Changing the interface of a minibinder for a bacterial nuclease

The target was a putative bacterial pre-16S rRNA nuclease, with this sequence: MFENNETRIMGIDFGMKRIGIALSDSLKMFAYSHKTILNNSTTISELEKIIKEKNVTKVILGIPNEERQNKESKTSVIKDVKKFKENLVKKFGLEVELWDETYTSVIAQQQILESVNKKIKRQNKDLLDMYSAAIILQEYLDSIKRNN

The starting binder was a helical protein of 93 residues: SEEKRKKYKRLLEKDIKHIYILKTAGVPEEDIEEALESLDKLASIFAMVLTKEDLEKVKKVAEKIPDEELREKLVKIVDKMIKLAEEREKAEQ

This is the structural model for those sequences.
Amino acid sequence: MFENNETRIMGIDFGMKRIGIALSDSLKMFAYSHKTILNNSTTISELEKIIKEKNVTKVILGIPNEERQNKESKTSVIKDVKKFKENLVKKFGLEVELWDETYTSVIAQQQILESVNKKIKRQNKDLLDMYSAAIILQEYLDSIKRNN
Amino acid sequence: SEEKRKKYKRLLEKDIKHIYILKTAGVPEEDIEEALESLDKLASIFAMVLTKEDLEKVKKVAEKIPDEELREKLVKIVDKMIKLAEEREKAEQ
């Protein structure tokens, strides 16, 4: 049996209709946009395929900040994200870390990319979701490098 | 100041990584070129704040970008910044 030392971390931007998915490289230096999938009864099986194919060992799951409680809908999303985490842990036995999205907003932090980001936001929701997942994952990867 | 330098170094590294993320998401090449042009226009600002040593570390990040075409373009922009920082440092001697 071959020993596989190449593992990856997955980033997830959870939405009620669509889920954005990102992966790290094996050196865990760069996140990249992977795909957007529907959030329905096939979600877990699609994630299983990616987790097995890419040898994923940890998931970073974005979660809205509770302190910015604007509406009941936002509170409902937080509950759904936490339930989704529980489902992932139960199904895959993977480490799942919740990542606060308040300080990782791509659009707010990148004036250089403002025009491109506005085009994406207007025109391509699938691309936006997987892009957002990659930003979440990249912020995590950068944070563990800073703490070392 | 050192705090300003650390902030700008992180910002530059983030810009490099985010352009890569956009390309992997399938953003049209013309928009990737727009992002690269925007970064290039700010080269003198980064070179004014960052030392040659800072920029050499940023170059190492750019050199590891997995996309060969994008890596070449980003390294070229960082090399421009390094050259500008060298000229500034010589003038300060």
């Amino acid at each position: 049996m071959f020993e596989n030392n190449e593992t990856r971390i997955m980033g997830i931007d959870f939405g009620m209709k669509r889920i954005g998915i990102a992966l790290s490289d094996s050196l865990k230096m760069f996140a990249y946009s992977h795909k957007t999938i529907l959030n329905n009864s096939t979600t877990i099986s699609e994630l299983e395929k990616i987790i097995k194919e890419k040898n994923v060992t940890k998931v970073i799951l974005g979660i809205p900040n509770e302190e910015r409680q604007n509406k009941e809908s936002k509170t409902s999303v937080i509950k759904d994200v936490k339930k989704f985490k529980e489902n992932l842990v139960k199904k895959f036995g993977l480490e799942v870390e919740l990542w606060d999205e308040t300080y990782t907003s791509v659009i707010a932090q990148q004036q250089i990319l403002e025009s491109v980001n506005k085009k994406i936001k207007r025109q391509n929701k699938d691309l936006l979701d997987m892009y957002s997942a990659a930003i979440i994952l990249q912020e995590y990867l950068d944070s563990i490098k800073r703490n070392n | 100041s050192e705090e300003k330098r650390k902030k700008y170094k992180r910002l530059l590294e983030k810009d490099i990584k985010h352009i890569y993320i956009l390309k992997t998401a399938g953003v049209p090449e013309e928009d990737i070129e727009e992002a690269l042009e925007s970064l290039d226009k700010l080269a003198s600002i980064f070179a004014m704040v960052l030392t040659k040593e800072d920029l050499e570390k940023v170059k190492k990040v750019a050199e590891k970008i997995p996309d060969e075409e994008l890596r070449e373009k980003l390294v070229k922009i960082v090399d421009k910044m390094i050259k500008l920082a060298e000229e500034r440092e010589k003038a300060e001697q």

The site spanned two helical stretches of the target, around I112 and Y131, and a loop and strand from M29 to S33. The binder's first helix lay across nonpolar and aromatic side chains, with K14 and K17 forming salt bridges to target E139 and D142. Its second helix ran past target I112, V116 and K119, while the end of its third helix and the following loop met target M29 and F30. All structures and binding effects described here were computed, and none was measured. Each mutant was made from the baseline, the best design up to that point.

The first mutant combined L39P and K64P. Binder L39 had grazed target I112, and K64 had rested against target M29 and F30. The mutant ranked far lower, and the model could not place it reliably. Proline lacks the amide hydrogen needed for helical hydrogen bonding, so either change may have distorted its helix.

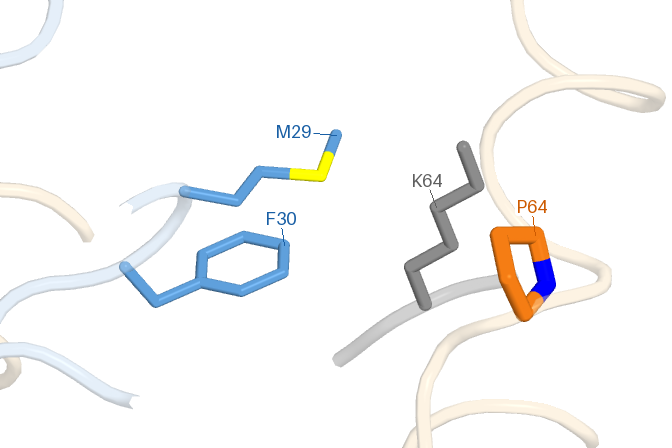
K64P near target M29 and F30, with the mutant laid onto the baseline pose; in the close-ups, old side chains are gray, new ones orange and target residues blue. Each close-up shows one of several predicted models, with close polar atoms joined by dashes; the text goes by what most predictions agree on, which may be fewer bonds.

L22F, E34K and I65H came next. Binder L22 had nestled among target L113, V116 and Y131; E34 had touched V116, hydrogen-bonded to S115 and paired with K119; and I65 had leaned on F30. Predicted affinity decreased sharply, and no dependable complex emerged. Phenylalanine may have crowded the leucine's place, and the new lysine may have repelled target K119.

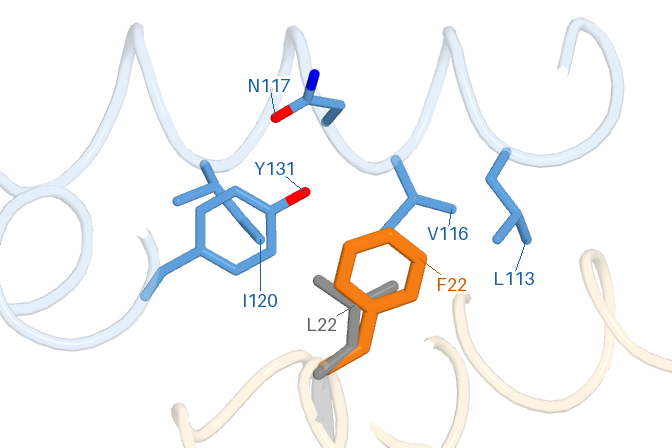
L22F beside target L113, V116 and Y131.

Another mutant carried D15T, A25E and D31I. Binder D15 had brushed target I112, A25 had lain just within reach of S33, L127, M130 and Y131, and D31 had touched V116 and paired with K119. It was much less likely to bind, by the model, and its position was uncertain. One possible cause was the larger, charged side chain at 25, in largely nonpolar surroundings.

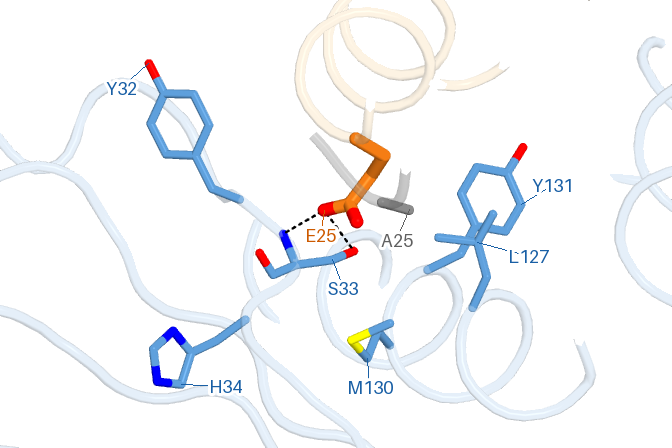
A25E near target S33, L127, M130 and Y131.

H18D, L22D and S38G were then combined. Binder H18 had hydrogen-bonded to target Q110 and touched I135, L22 had met L113, V116 and Y131, and S38 had lain against I112. The changes were predicted to diminish binding greatly, leaving no trustworthy arrangement. Burying aspartate is costly because it must shed water, and glycine tends to weaken helices; either could have contributed.

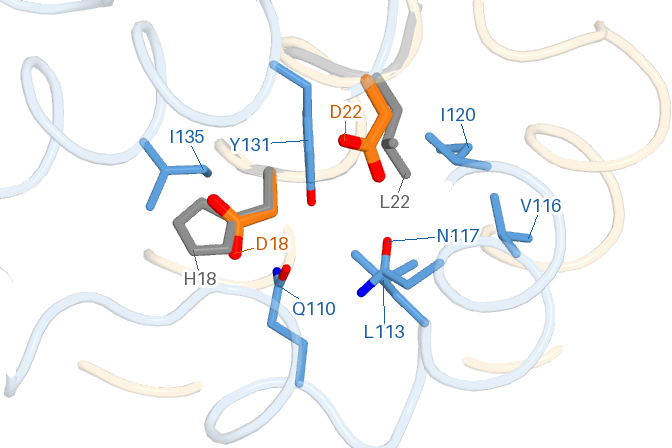
H18D and L22D near target Q110, L113, Y131 and I135, with the mutant laid onto the baseline pose.

In D15Y, Y20V and T24L, the changes all fell in the first helix. Binder D15 had grazed target I112, Y20 had rested on F30 and Y32, and T24 had touched Y32 and hydrogen-bonded to the S33 backbone. This mutant ranked far lower and could not be positioned with confidence. Valine offers less surface than an aromatic ring, and leucine has no hydroxyl for the backbone bond, which may explain the decline.

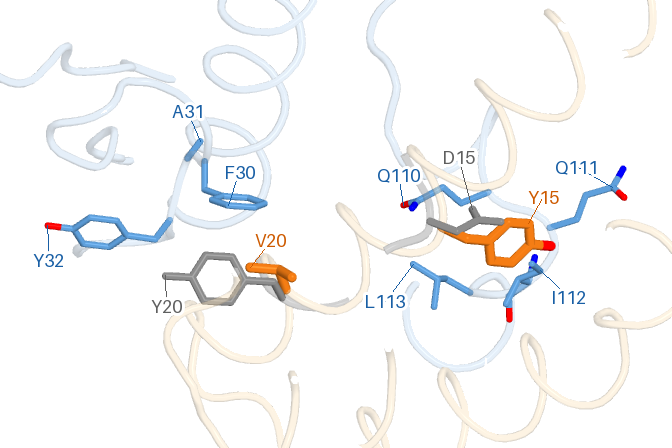
D15Y and Y20V near target F30, Y32 and I112, with the mutant laid onto the baseline pose.

Y20A and T24S shrank the same two binder residues that faced target F30, Y32 and S33. Predicted affinity fell steeply, again without a reliable complex. Serine retained a hydroxyl, so the lost tyrosine ring and threonine methyl group were plausible causes.

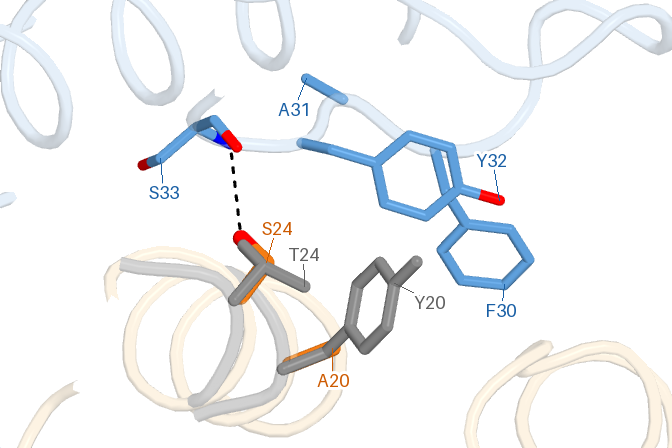
Y20A and T24S beside target F30, Y32 and S33.

G26D, D31N and E34D followed. Binder G26 had skimmed target L127, while D31 and E34 had both touched V116 and paired with K119, and E34 had bonded to S115. The mutant ranked lower. Binder D26 found no lasting partner, N31 hydrogen-bonded to target Q123, and D34 kept only its salt bridge. Binder L22 gained contact with target I120, but this apparently did not offset the lost contacts or the loss of a flexible loop glycine.

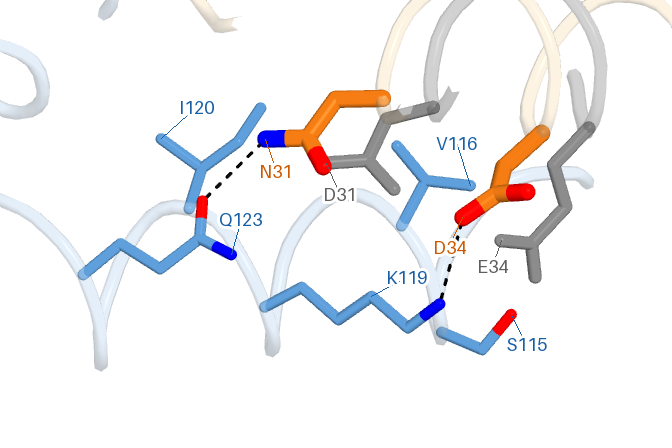
D31N and E34D near target S115, V116, K119 and Q123.

S38K and L42K replaced two residues of the binder's second helix that had lain against target I112. Predicted affinity increased greatly, and this mutant became the baseline. Both lysines still touched I112, while K38 hydrogen-bonded to target S115 and K42 to Q111. Lysine probably suited this edge because its hydrocarbon stem can cover a nonpolar residue while its amino group reaches a polar one. The gain came even though binder E34 lost its salt bridge to target K119.

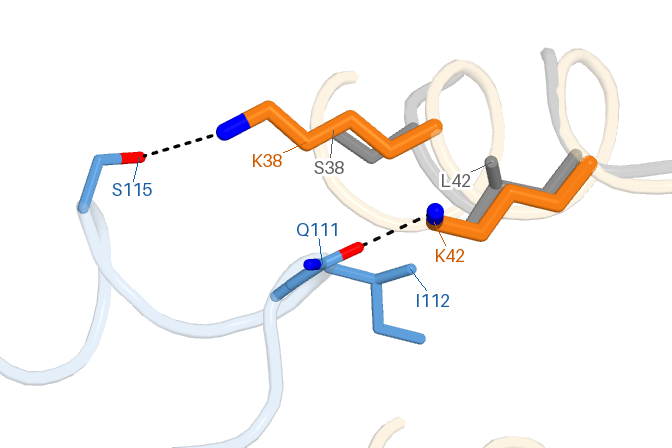
S38K and L42K beside target Q111, I112 and S115.

Y8W, D15L and H18E were made on this new baseline, where binder Y8 had no persistent target contact, D15 touched target I112, and H18 touched L113 and I135. The mutant ranked far lower. Binder W8 stayed clear of the target, L15 met Q109, I112 and L113, and E18 hydrogen-bonded to Q109 but lay near the target's negative E139. Binder I19 and I21 also lost contact with target I112 and I135, respectively. Charge repulsion and disturbed packing may have outweighed the new contacts.

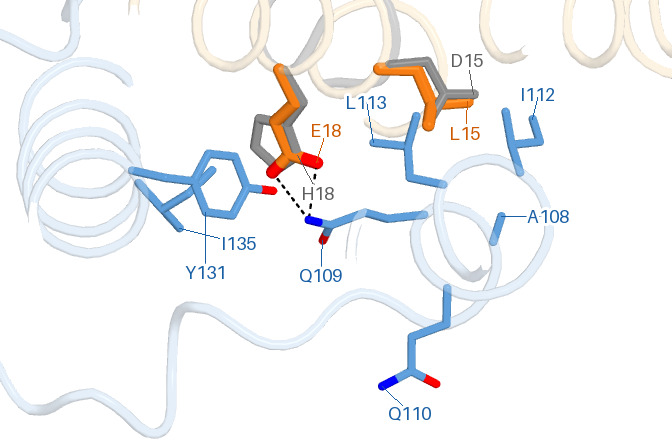
D15L and H18E near target Q109, I112, L113 and I135.

Y8W was also combined with L11Q and I45E. Of the old binder residues, only L11 had consistently reached the target, brushing Q110. This mutant was more likely to bind, by the model, and became the baseline, retaining K38 and K42. Binder Q11 still only brushed Q110, and W8 and E45 made no lasting target contact. These contacts did not explain the gain, and no single change could be credited.

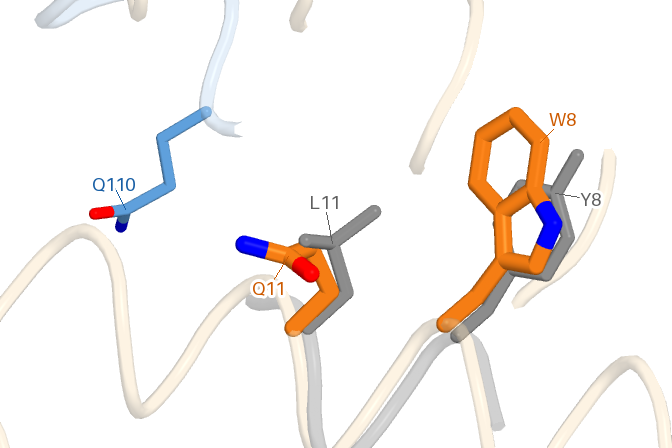
Y8W and L11Q, with target Q110.

D31W and L39M altered binder residues that had touched target V116 and I112, respectively; D31 had also paired with K119. Predicted affinity was essentially unchanged, and the baseline was kept. Binder W31 spread across target V116, K119, I120 and Q123, and M39 still met I112. Elsewhere, binder K38 lost its bond to target S115, V61 left F30, and R10 approached the like-charged R146. Broader packing may have balanced these costs and the missing salt bridge.

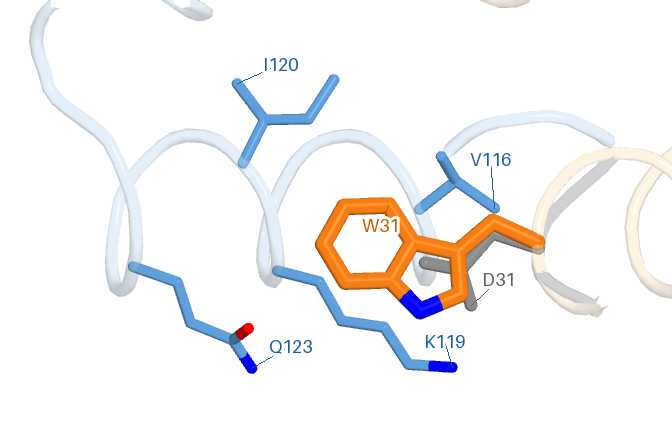
D31W beside target V116, K119, I120 and Q123.

D15E, Y20L and I21L were tried together. In this baseline, binder D15 bonded to target Q110 and touched I112, Y20 met F30 and Y32, and I21 lay against Y131, A134 and Q138 with a backbone hydrogen bond to S33. The changes were predicted to diminish binding greatly. Binder E15 lost steady contact, L20 kept only F30, and L21 shifted its packing and lost the backbone bond. Binder H18 also traded target Q110 and I135 for Y131. Even conservative changes seemed able to upset the fit of this helix.

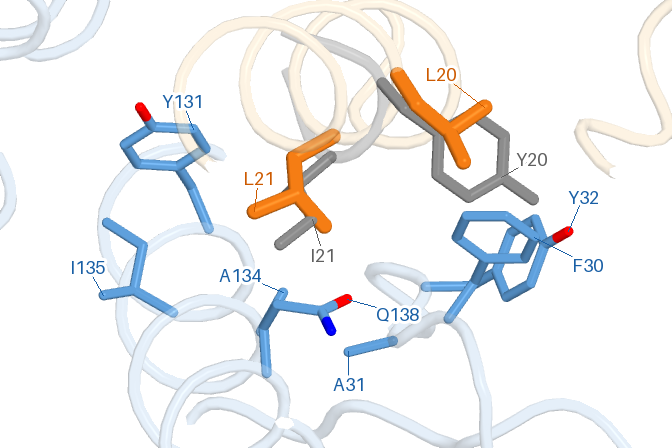
Y20L and I21L near target F30, Y32, Y131 and A134.

D15H, D31Q and E34W replaced three acidic binder residues. D15 had met target Q110 and I112, D31 had met V116 and K119, and E34 had bonded to S115 and, in this baseline, paired with K119. The mutant ranked lower. Binder H15 and W34 had no stable partners, although Q31 kept V116 and bonded to the target's N117 backbone. Both salt bridges disappeared, as did the hydrogen bonds of binder H18 and K38, probably too much to recover.

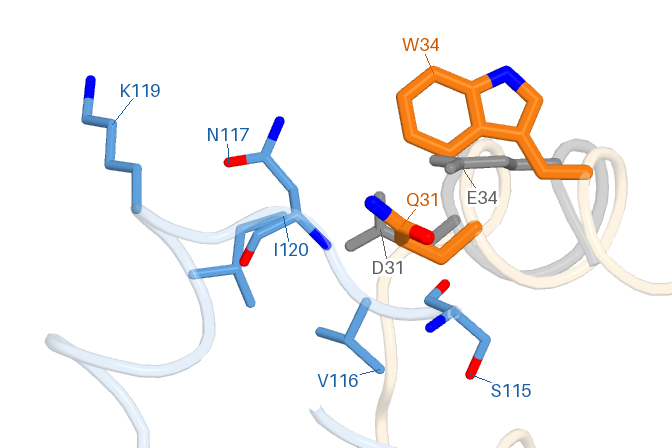
D31Q and E34W near target S115, V116, N117 and K119.

With K17R, E34D and P66L, the changes were widely separated. Binder K17 had touched target F30 and Q138 and paired with D142, E34 had engaged S115 and K119, and P66 had rested on F30. Predicted affinity decreased sharply. Binder R17 preserved the lysine's contacts, but D34 only grazed target S115, and L66 left F30 and brushed target D25. The shorter acid and the altered loop were therefore the likelier causes.

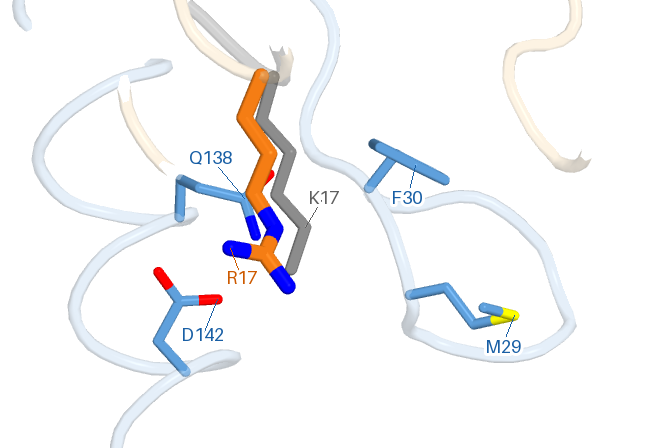
K17R beside target F30, Q138 and D142.

K14H and V27M changed a binder lysine that had paired with target E139 and a loop valine that had touched I120 and L127. The mutant was less likely to bind, by the model. Binder M27 kept both partners, whereas H14 only brushed target Q110 and D142. Histidine is shorter than lysine and usually uncharged, so the lost salt bridge was the more evident explanation.

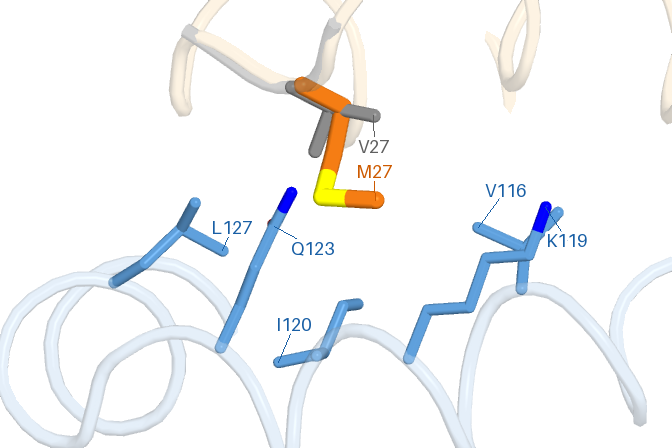
V27M near target I120 and L127.

The best design carried S38K and L42K together with Y8W, L11Q and I45E. It ranked far higher than the starting binder, and its interface was predicted with confidence. Its sequence was: SEEKRKKWKRQLEKDIKHIYILKTAGVPEEDIEEALEKLDKKASEFAMVLTKEDLEKVKKVAEKIPDEELREKLVKIVDKMIKLAEEREKAEQ

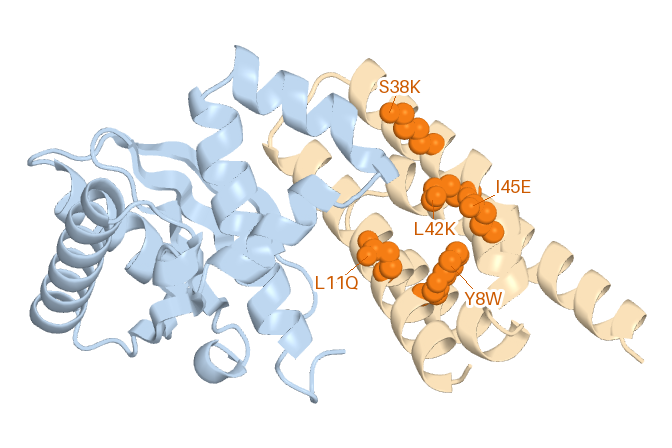
The final complex, with the target pale blue, the binder pale orange, and side chains that differ from the start as orange spheres.

Because changes came in groups, the preferences at individual positions remained inferences. The predictions favored keeping the core of the binder's first helix: aromatic Y20 against target F30 and Y32, branched I21 and L22 around Y131, T24 bonded to the S33 backbone, and a small residue at 25. They also favored binder D15 and H18 near target Q110, positive side chains at 14 and 17 facing E139 and D142, and contact with F30 through I65 and P66.

On the binder's second helix, the largest predicted gain came from long, polar-tipped lysines at 38 and 42, covering target I112 and reaching S115 and Q111. Glutamate was favored at 34, though its salt bridge was not essential, and 31 tolerated tryptophan alongside L39M. The predictions argued against helical prolines, acids at binder positions 18, 22 and 25, and smaller side chains at 20.